Interviewer: The target is a bacterial MULE transposase domain-containing protein: MKKNGTTSKGTTRWRCKNPDCGSSTTRRRTDHTQTRDFQAFISYATCTASLAEVARLRNISRWTLDRRFAPFWLIDVPNDGEPHRVYDQIFIDGTYTAAGCLLVAASYDHVIAWHWAKSETAHAYTQLLKKIAEPLCVVLDGGQGALTAIKACWPNTLIQRCLVHAQRAIRRYTSTQPRTDAGKAIYALALKLTRITTLDQAREWTLRLHDFGQVYKAFLDEKTPVPKERRTLNHQWEWTHLRVRKAYNSLLHLSRKGWLFTYLQPPKNALEPNRWVSTTNSLEGGINAQLKRIADAHRGRSGERQRKMLEWCLYAKTQLPDDPLTIARQCNFGQDQLAKVNDLAEEDHNKADQETGRPAFYDNAIPTEYNHSIRIRKGPMK

The starting design is a 64-residue minibinder: MSEEKEAELKEYVEWNAKQLKKYRRKYPKLDKDEAIRKYKKMMKGNDEFMGFDEEEVYERLKKY

Predicted structure:
Amino acid sequence: MKKNGTTSKGTTRWRCKNPDCGSSTTRRRTDHTQTRDFQAFISYATCTASLAEVARLRNISRWTLDRRFAPFWLIDVPNDGEPHRVYDQIFIDGTYTAAGCLLVAASYDHVIAWHWAKSETAHAYTQLLKKIAEPLCVVLDGGQGALTAIKACWPNTLIQRCLVHAQRAIRRYTSTQPRTDAGKAIYALALKLTRITTLDQAREWTLRLHDFGQVYKAFLDEKTPVPKERRTLNHQWEWTHLRVRKAYNSLLHLSRKGWLFTYLQPPKNALEPNRWVSTTNSLEGGINAQLKRIADAHRGRSGERQRKMLEWCLYAKTQLPDDPLTIARQCNFGQDQLAKVNDLAEEDHNKADQETGRPAFYDNAIPTEYNHSIRIRKGPMK
Amino acid sequence: MSEEKEAELKEYVEWNAKQLKKYRRKYPKLDKDEAIRKYKKMMKGNDEFMGFDEEEVYERLKKY
């Protein structure tokens, strides 16, 4: 079959050698080809099939398949959130990838929303939280940006600090083999923290934390003079047991804030009070683990392709995802956006690249075959 | 019901109607009334959280 040309929207037209089977047959075959190509694209993007596997089954080169996928990368993945649904608990966390920091909000069973940012700032989390009605409770690992955003966006939301992350922080301070009696005692408290299942156990644990502070007060308050060669007016001494102090103060702070045992005290209006948990384990071990595997497997790809792959995976895990094929058809399989992108790149190409010998913009977010036809700024969307 | 509460209810019902359309596309063999009942079961308790009567929301959803 000979290629008869390309439409202004980038659709490849195939021509039968029989003149009488022209435009009518081409339209029907083009619709079937786009559907098949997009279904293959989604399998690849969500890591259900490899690019090599798809190319082999279709009996075409990877290069041809990648070219056919090019407009599909431009399709917007829906990220509407849940602005009118009140959840018992929402889990939030950020995952760093080569494409940026991906902030995710999820329930027990599904993804709610996500937001791309450079880092886990309060502004970044505010953009995520704005998509979501104020929940009864939020579970997080304790990043300061998230806490600031929660106080601003969700002032009535109860806070549960993830007890597994709290325990890990103590283990990092003390190691698993602390050498001092105080280090051993605070590490033992941290090990018990994740085993608490009743309010009576929580109260006993809290009393033991306060007892630790009294029993080891003199140990924690020991100071060591800074050696003369490093001593300054503002730095005359240092804490002798800084790591054990940090461990104790970390748990004491969380206890004073009331963020450790929220899961044991659901409010009367909780819909699923027996389901309340103290950890982000479902988000961390399920969704975020899959996101990290996808990001690691595709580390050599452009940042925009990695973002899009992760977004399709997240979208598939929302509660009521539309069929991706329906979404693709609504934007003409990305062809409308491709036409806009080509128009912009044509304007810019005549002005910039011929004089410098390199592109007028940095090549990080768009497939290589599009970089020469478009000029899109990378980074925070403007 | 006040005019402000009525406007809030309309917005809430419209949002639920959009979600219900997605639900019906996922389960196309369910008839409308069954689809609404199962959707509302999935959304258990949310109408009360938002300050609306569950039966009123259901009856309005039937009109979409």

Where do they meet?

Designer: Mostly on target loops. Binder helix 1 lies against the target's Pro83, His84, Leu320 and Asp322, and helix 2 meets Arg85, Gln319 and Leu320. Helix 3 follows His84 to Val86 and reaches Leu136, Asn269 and Leu271. All structures and effects on binding here are computed predictions, not measurements.

Interviewer: What does Lys22→Phe/Met42→His do to the binder?

Designer: Predicted affinity falls sharply. Both original side chains rest against target Leu320, with Met42 also touching Gln319. The variant cannot be placed reliably, and neither substitution can be blamed alone.

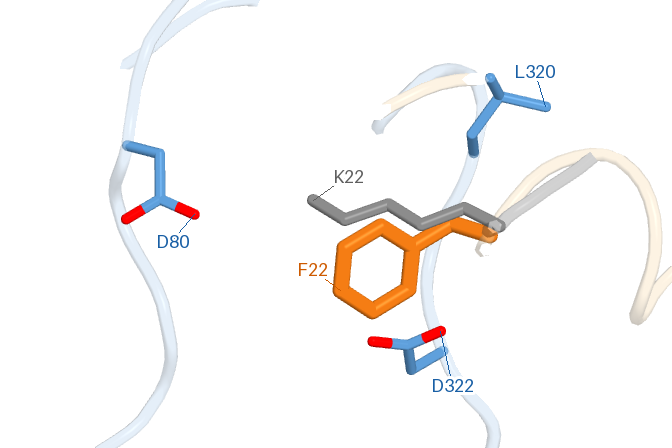
Lys22→Phe is overlaid on the earlier pose, with the old side chain gray, the new one orange, and target Asp80, Leu320 and Asp322 blue. Only one of the repeated predictions is pictured each time, with dashes for its possible hydrogen bonds; some don't hold up in repeat predictions, and the text doesn't count them.

Interviewer: And Gln19→Glu, in helix 1?

Designer: It comes out behind the start in the prediction. Glutamine only grazes target Leu320, while glutamate puts a negative charge near target Glu82, so repulsion is a likely cause.

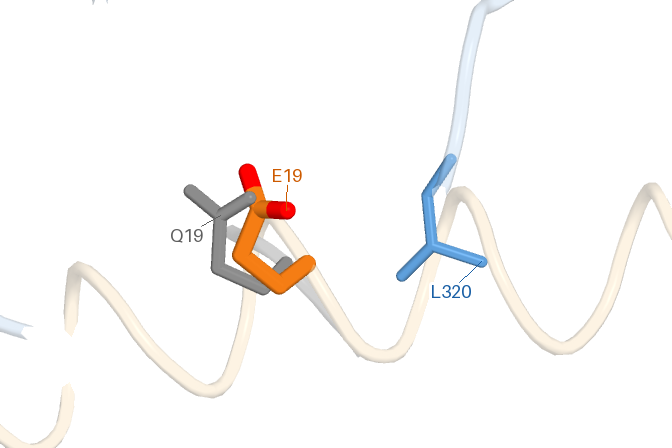
Gln19→Glu is shown beside target Leu320.

Interviewer: How about Glu11→Ser/Asn46→Phe?

Designer: Computed binding drops steeply, with no dependable placement. Glu11 lies against target His84, and Asn46 hydrogen-bonds to the backbone of His84 and Val86. Phenylalanine's ring cannot make those bonds, a plausible cause that this trial does not isolate.

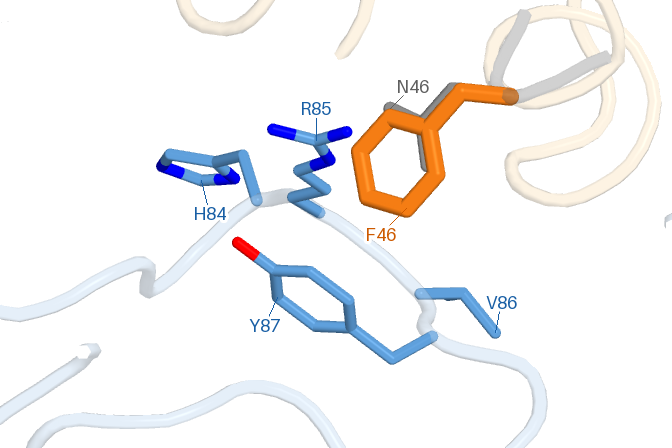
Asn46→Phe is overlaid on the earlier pose near target His84, Arg85 and Val86.

Interviewer: What happens with Lys22→Phe/Tyr39→Val?

Designer: It lands far behind the start in the prediction, again without a trustworthy pose. Originally, Lys22 touches target Leu320, while Tyr39 in helix 2 has no consistent partner. Phe22 is a recurring suspect, though shrinking Tyr39 could also disturb the binder's fold.

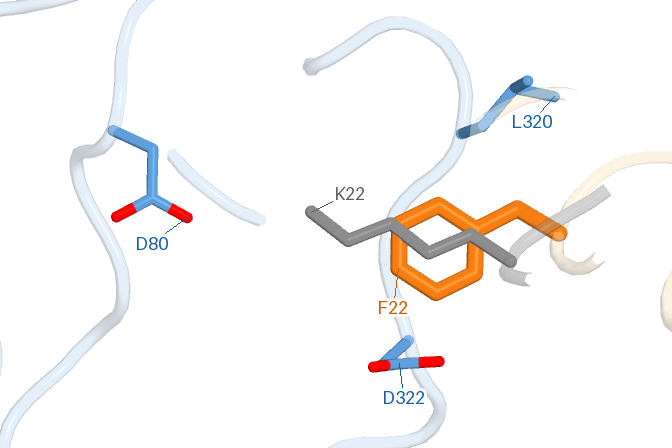
Lys22→Phe appears with target Asp80, Leu320 and Asp322.

Interviewer: And Met43→His/Met50→Arg?

Designer: Predicted affinity rises, and this becomes the current lead. His43 in helix 2 keeps methionine's packing against target Arg85 and adds a hydrogen bond to it. In helix 3, where Met50 only brushes the target, Arg50 lies against His84 and hydrogen-bonds to its backbone and side chain. Polar partners seem to suit this loop, though the credit cannot be divided.

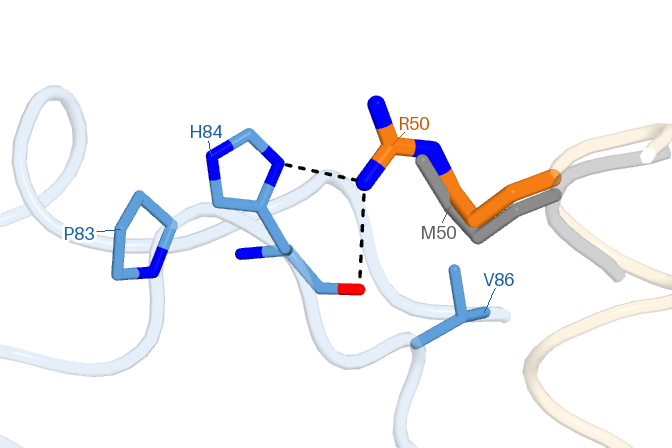
Met50→Arg is shown with target Pro83, His84 and Val86.

Interviewer: What about Tyr23→Trp, in helix 1?

Designer: Computed binding falls far below the current lead's. Either ring sits against target Leu320, so the contacts do not explain the loss.

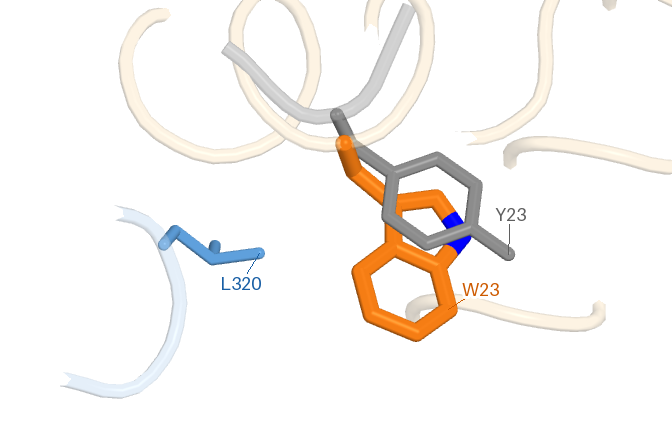
Tyr23→Trp appears beside target Leu320.

Interviewer: How does Glu11→Ser/Met42→Gln fare?

Designer: Predicted affinity falls. Ser11 trades packing against target His84 for a hydrogen bond. Gln42 retains the backbone hydrogen bond to target Arg85 but loses methionine's contact with Gln319 and Leu320, which may outweigh the new bond.

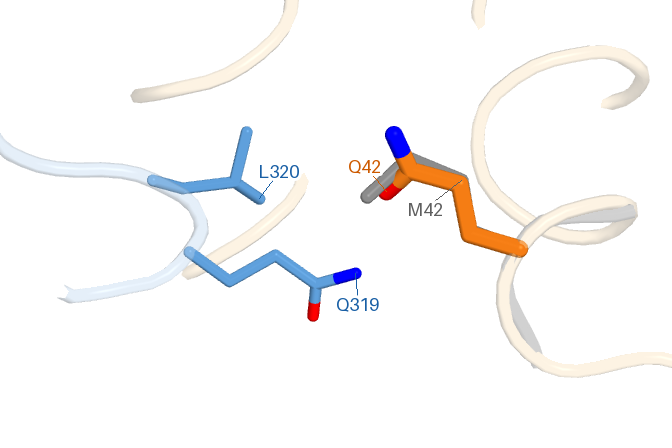
Met42→Gln is shown near target Gln319 and Leu320.

Interviewer: And Arg25→Asn, in helix 1?

Designer: Computed binding is essentially unchanged, so Arg25 stays. Its salt bridge to target Asp322 disappears and asparagine finds no lasting partner, suggesting that the bridge contributes little.

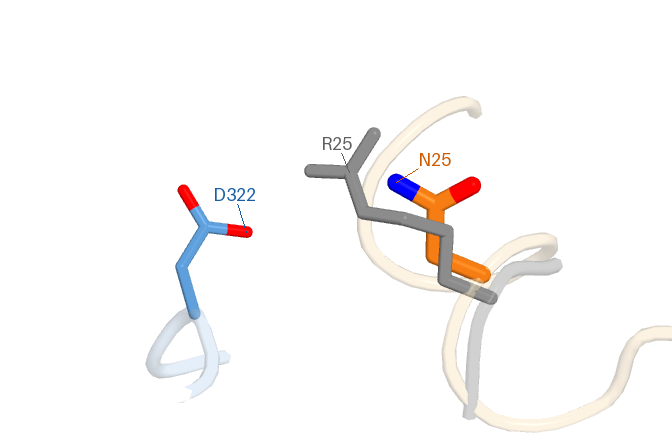
Arg25→Asn appears with target Asp322.

Interviewer: What comes of Tyr12→Lys/His43→Ser?

Designer: A large fall in predicted affinity. Lys12 still touches target His84, but the short Ser43 gives up histidine's packing and hydrogen bond with Arg85. The binder shifts: its Lys22 gains a salt bridge to target Asp80 and its Glu48 meets His84, while Asn46 loses its bonds to the target backbone and Phe49 leaves Val86. The new contacts apparently cannot replace the old.

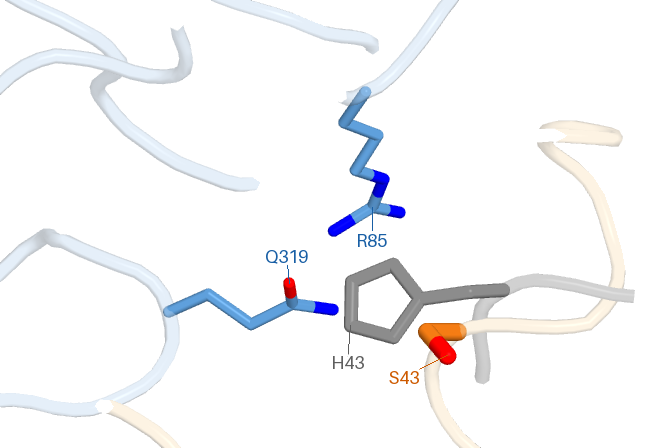
His43→Ser is shown with target Arg85 and Gln319.

Interviewer: And Met42→Asp/Lys44→Arg?

Designer: This pair comes out far behind in the prediction. In a binder loop, Arg44 turns a glancing contact with target Leu271 into a hydrogen bond to its backbone. Asp42, however, loses the bond to Arg85 and the packing against Gln319 and Leu320. A short, charged side chain probably suits that spot poorly.

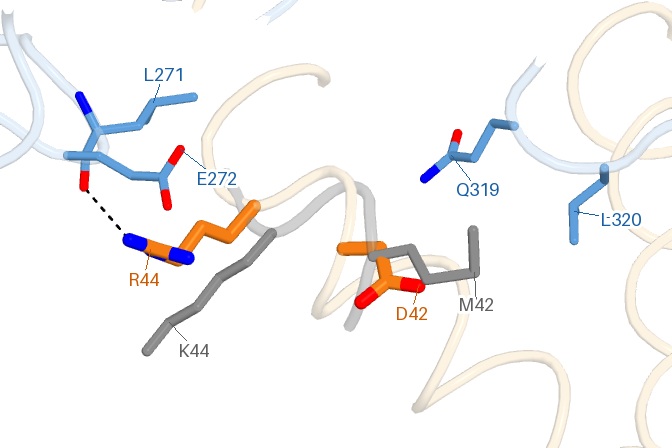
Met42→Asp/Lys44→Arg appears with target Leu271, Glu272, Gln319 and Leu320.

Interviewer: What about Met42→Leu/Lys44→Phe?

Designer: Predicted affinity holds level, and neither substitution is kept. Leu42 preserves the packing against target Gln319 and Leu320, though not the bond to Arg85. Phe44, like lysine, only skims the target around Leu271. This suggests that nonpolar bulk is what matters at position 42.

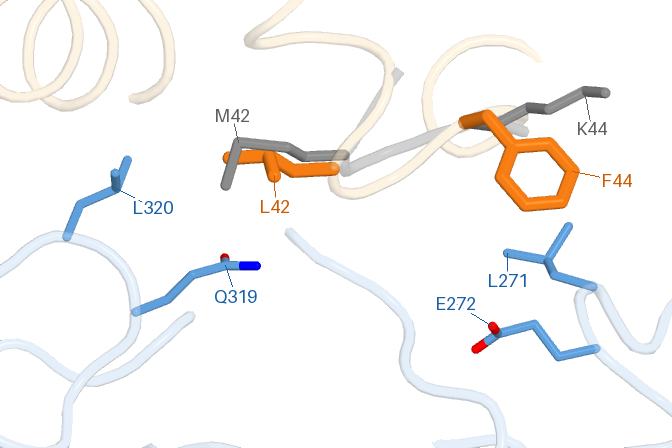
Met42→Leu/Lys44→Phe is shown with target Leu271, Glu272, Gln319 and Leu320.

Interviewer: How does Tyr12→Leu/Lys22→Tyr do?

Designer: Computed binding goes down sharply. The original residues touch target His84 and Leu320 respectively, and the variant has no reliable pose. Every trial with an aromatic residue at position 22 behaves this way, but each includes a second substitution.

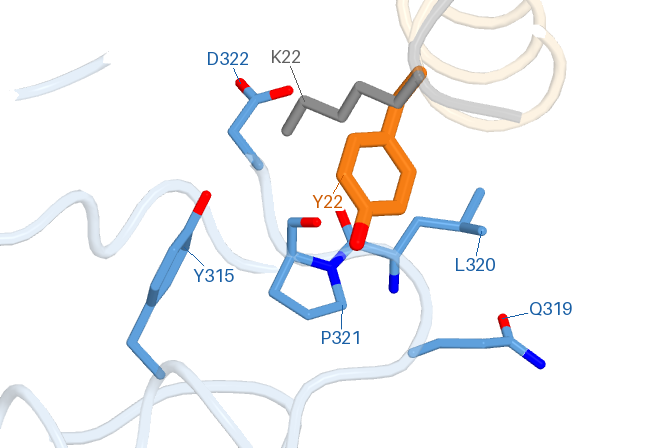
Lys22→Tyr is overlaid on the earlier pose near target Tyr315, Leu320 and Asp322.

Interviewer: And Phe49→Arg, in helix 3?

Designer: It comes out ahead in the prediction and becomes the current lead. Arginine keeps phenylalanine's packing against target Val86, Leu136 and Leu271, and adds a salt bridge with Asp88 and hydrogen bonds to the backbone of Val86 and Asn269. Its long stem seems to serve the nonpolar patch while its charged tip reaches polar groups nearby. Binder Lys22 also gains a hydrogen bond to the backbone of target Leu320.

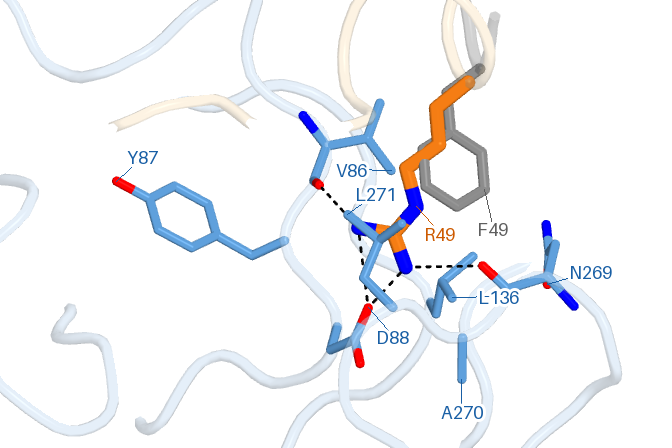
Phe49→Arg appears among target Val86, Asp88, Leu136, Asn269 and Leu271.

Interviewer: What does Met42→Ala/Arg49→Asn do?

Designer: Predicted affinity falls a long way. Ala42 loses methionine's hold on target Arg85 and Gln319. Asn49 still touches Val86 and bonds to Asn269, but no longer engages Asp88, Leu136 or Leu271. Elsewhere, binder Trp15 swaps target Asp80 for Arg85, and Lys22 loses its Leu320 bond and Asp322 contact. Both replacements may simply be too short.

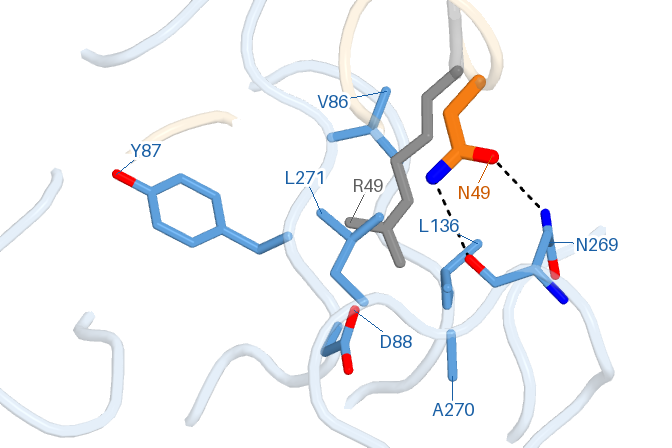
Arg49→Asn is shown among target Val86, Asp88, Leu136, Asn269 and Leu271.

Interviewer: And Lys26→Arg, in helix 1?

Designer: The prediction is about even, so Lys26 remains. Lysine grazes target Leu320, and arginine only brushes Gln319 through Pro321, as expected of a position at the interface's edge.

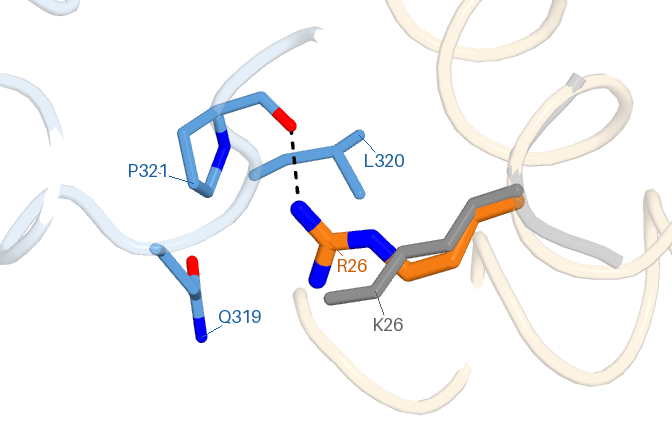
Lys26→Arg appears near target Gln319, Leu320 and Pro321.

Interviewer: What about Tyr12→Lys alone?

Designer: Computed binding goes down. Lysine still lies against target His84, but binder Glu11 loses its contact with that histidine and Arg50 loses its hydrogen bond to the side chain. Tyrosine may help organize this cluster.

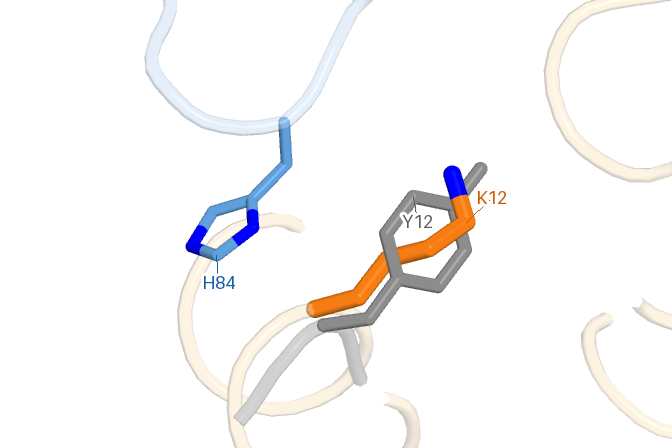
Tyr12→Lys is shown beside target His84.

Interviewer: Which design is best overall?

Designer: The one carrying Met43→His/Phe49→Arg/Met50→Arg, which is far ahead of the start in the prediction and has a confidently modelled interface: MSEEKEAELKEYVEWNAKQLKKYRRKYPKLDKDEAIRKYKKMHKGNDERRGFDEEEVYERLKKY

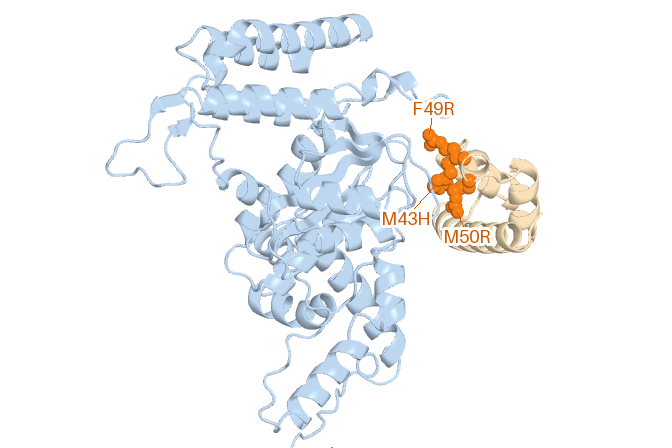
The whole complex shows the target in pale blue and the binder in pale orange, with the substituted His43, Arg49 and Arg50 side chains as orange spheres.

Interviewer: So what does this target want from a binder?

Designer: The predictions favor hydrogen-bonding side chains along the target's His84 to Val86 loop, supplied by binder His43, Asn46 and Arg50, with the rings of Tyr12 and Trp15 against His84. At position 49 they favor arginine, which both covers the nonpolar patch and reaches target Asp88. Near target Gln319 and Leu320, they favor methionine or leucine at 42, alongside Lys22 and Tyr23. Positions 25, 26 and 44 look more tolerant.

They argue against glutamate at 19, tryptophan at 23 and lysine at 12. Less certainly, since the substitutions come in pairs, they also disfavor aromatic residues at 22 or 46, small or polar ones at 42, and short ones at 43 or 49. An added hydrogen bond seems to help most when the existing packing survives.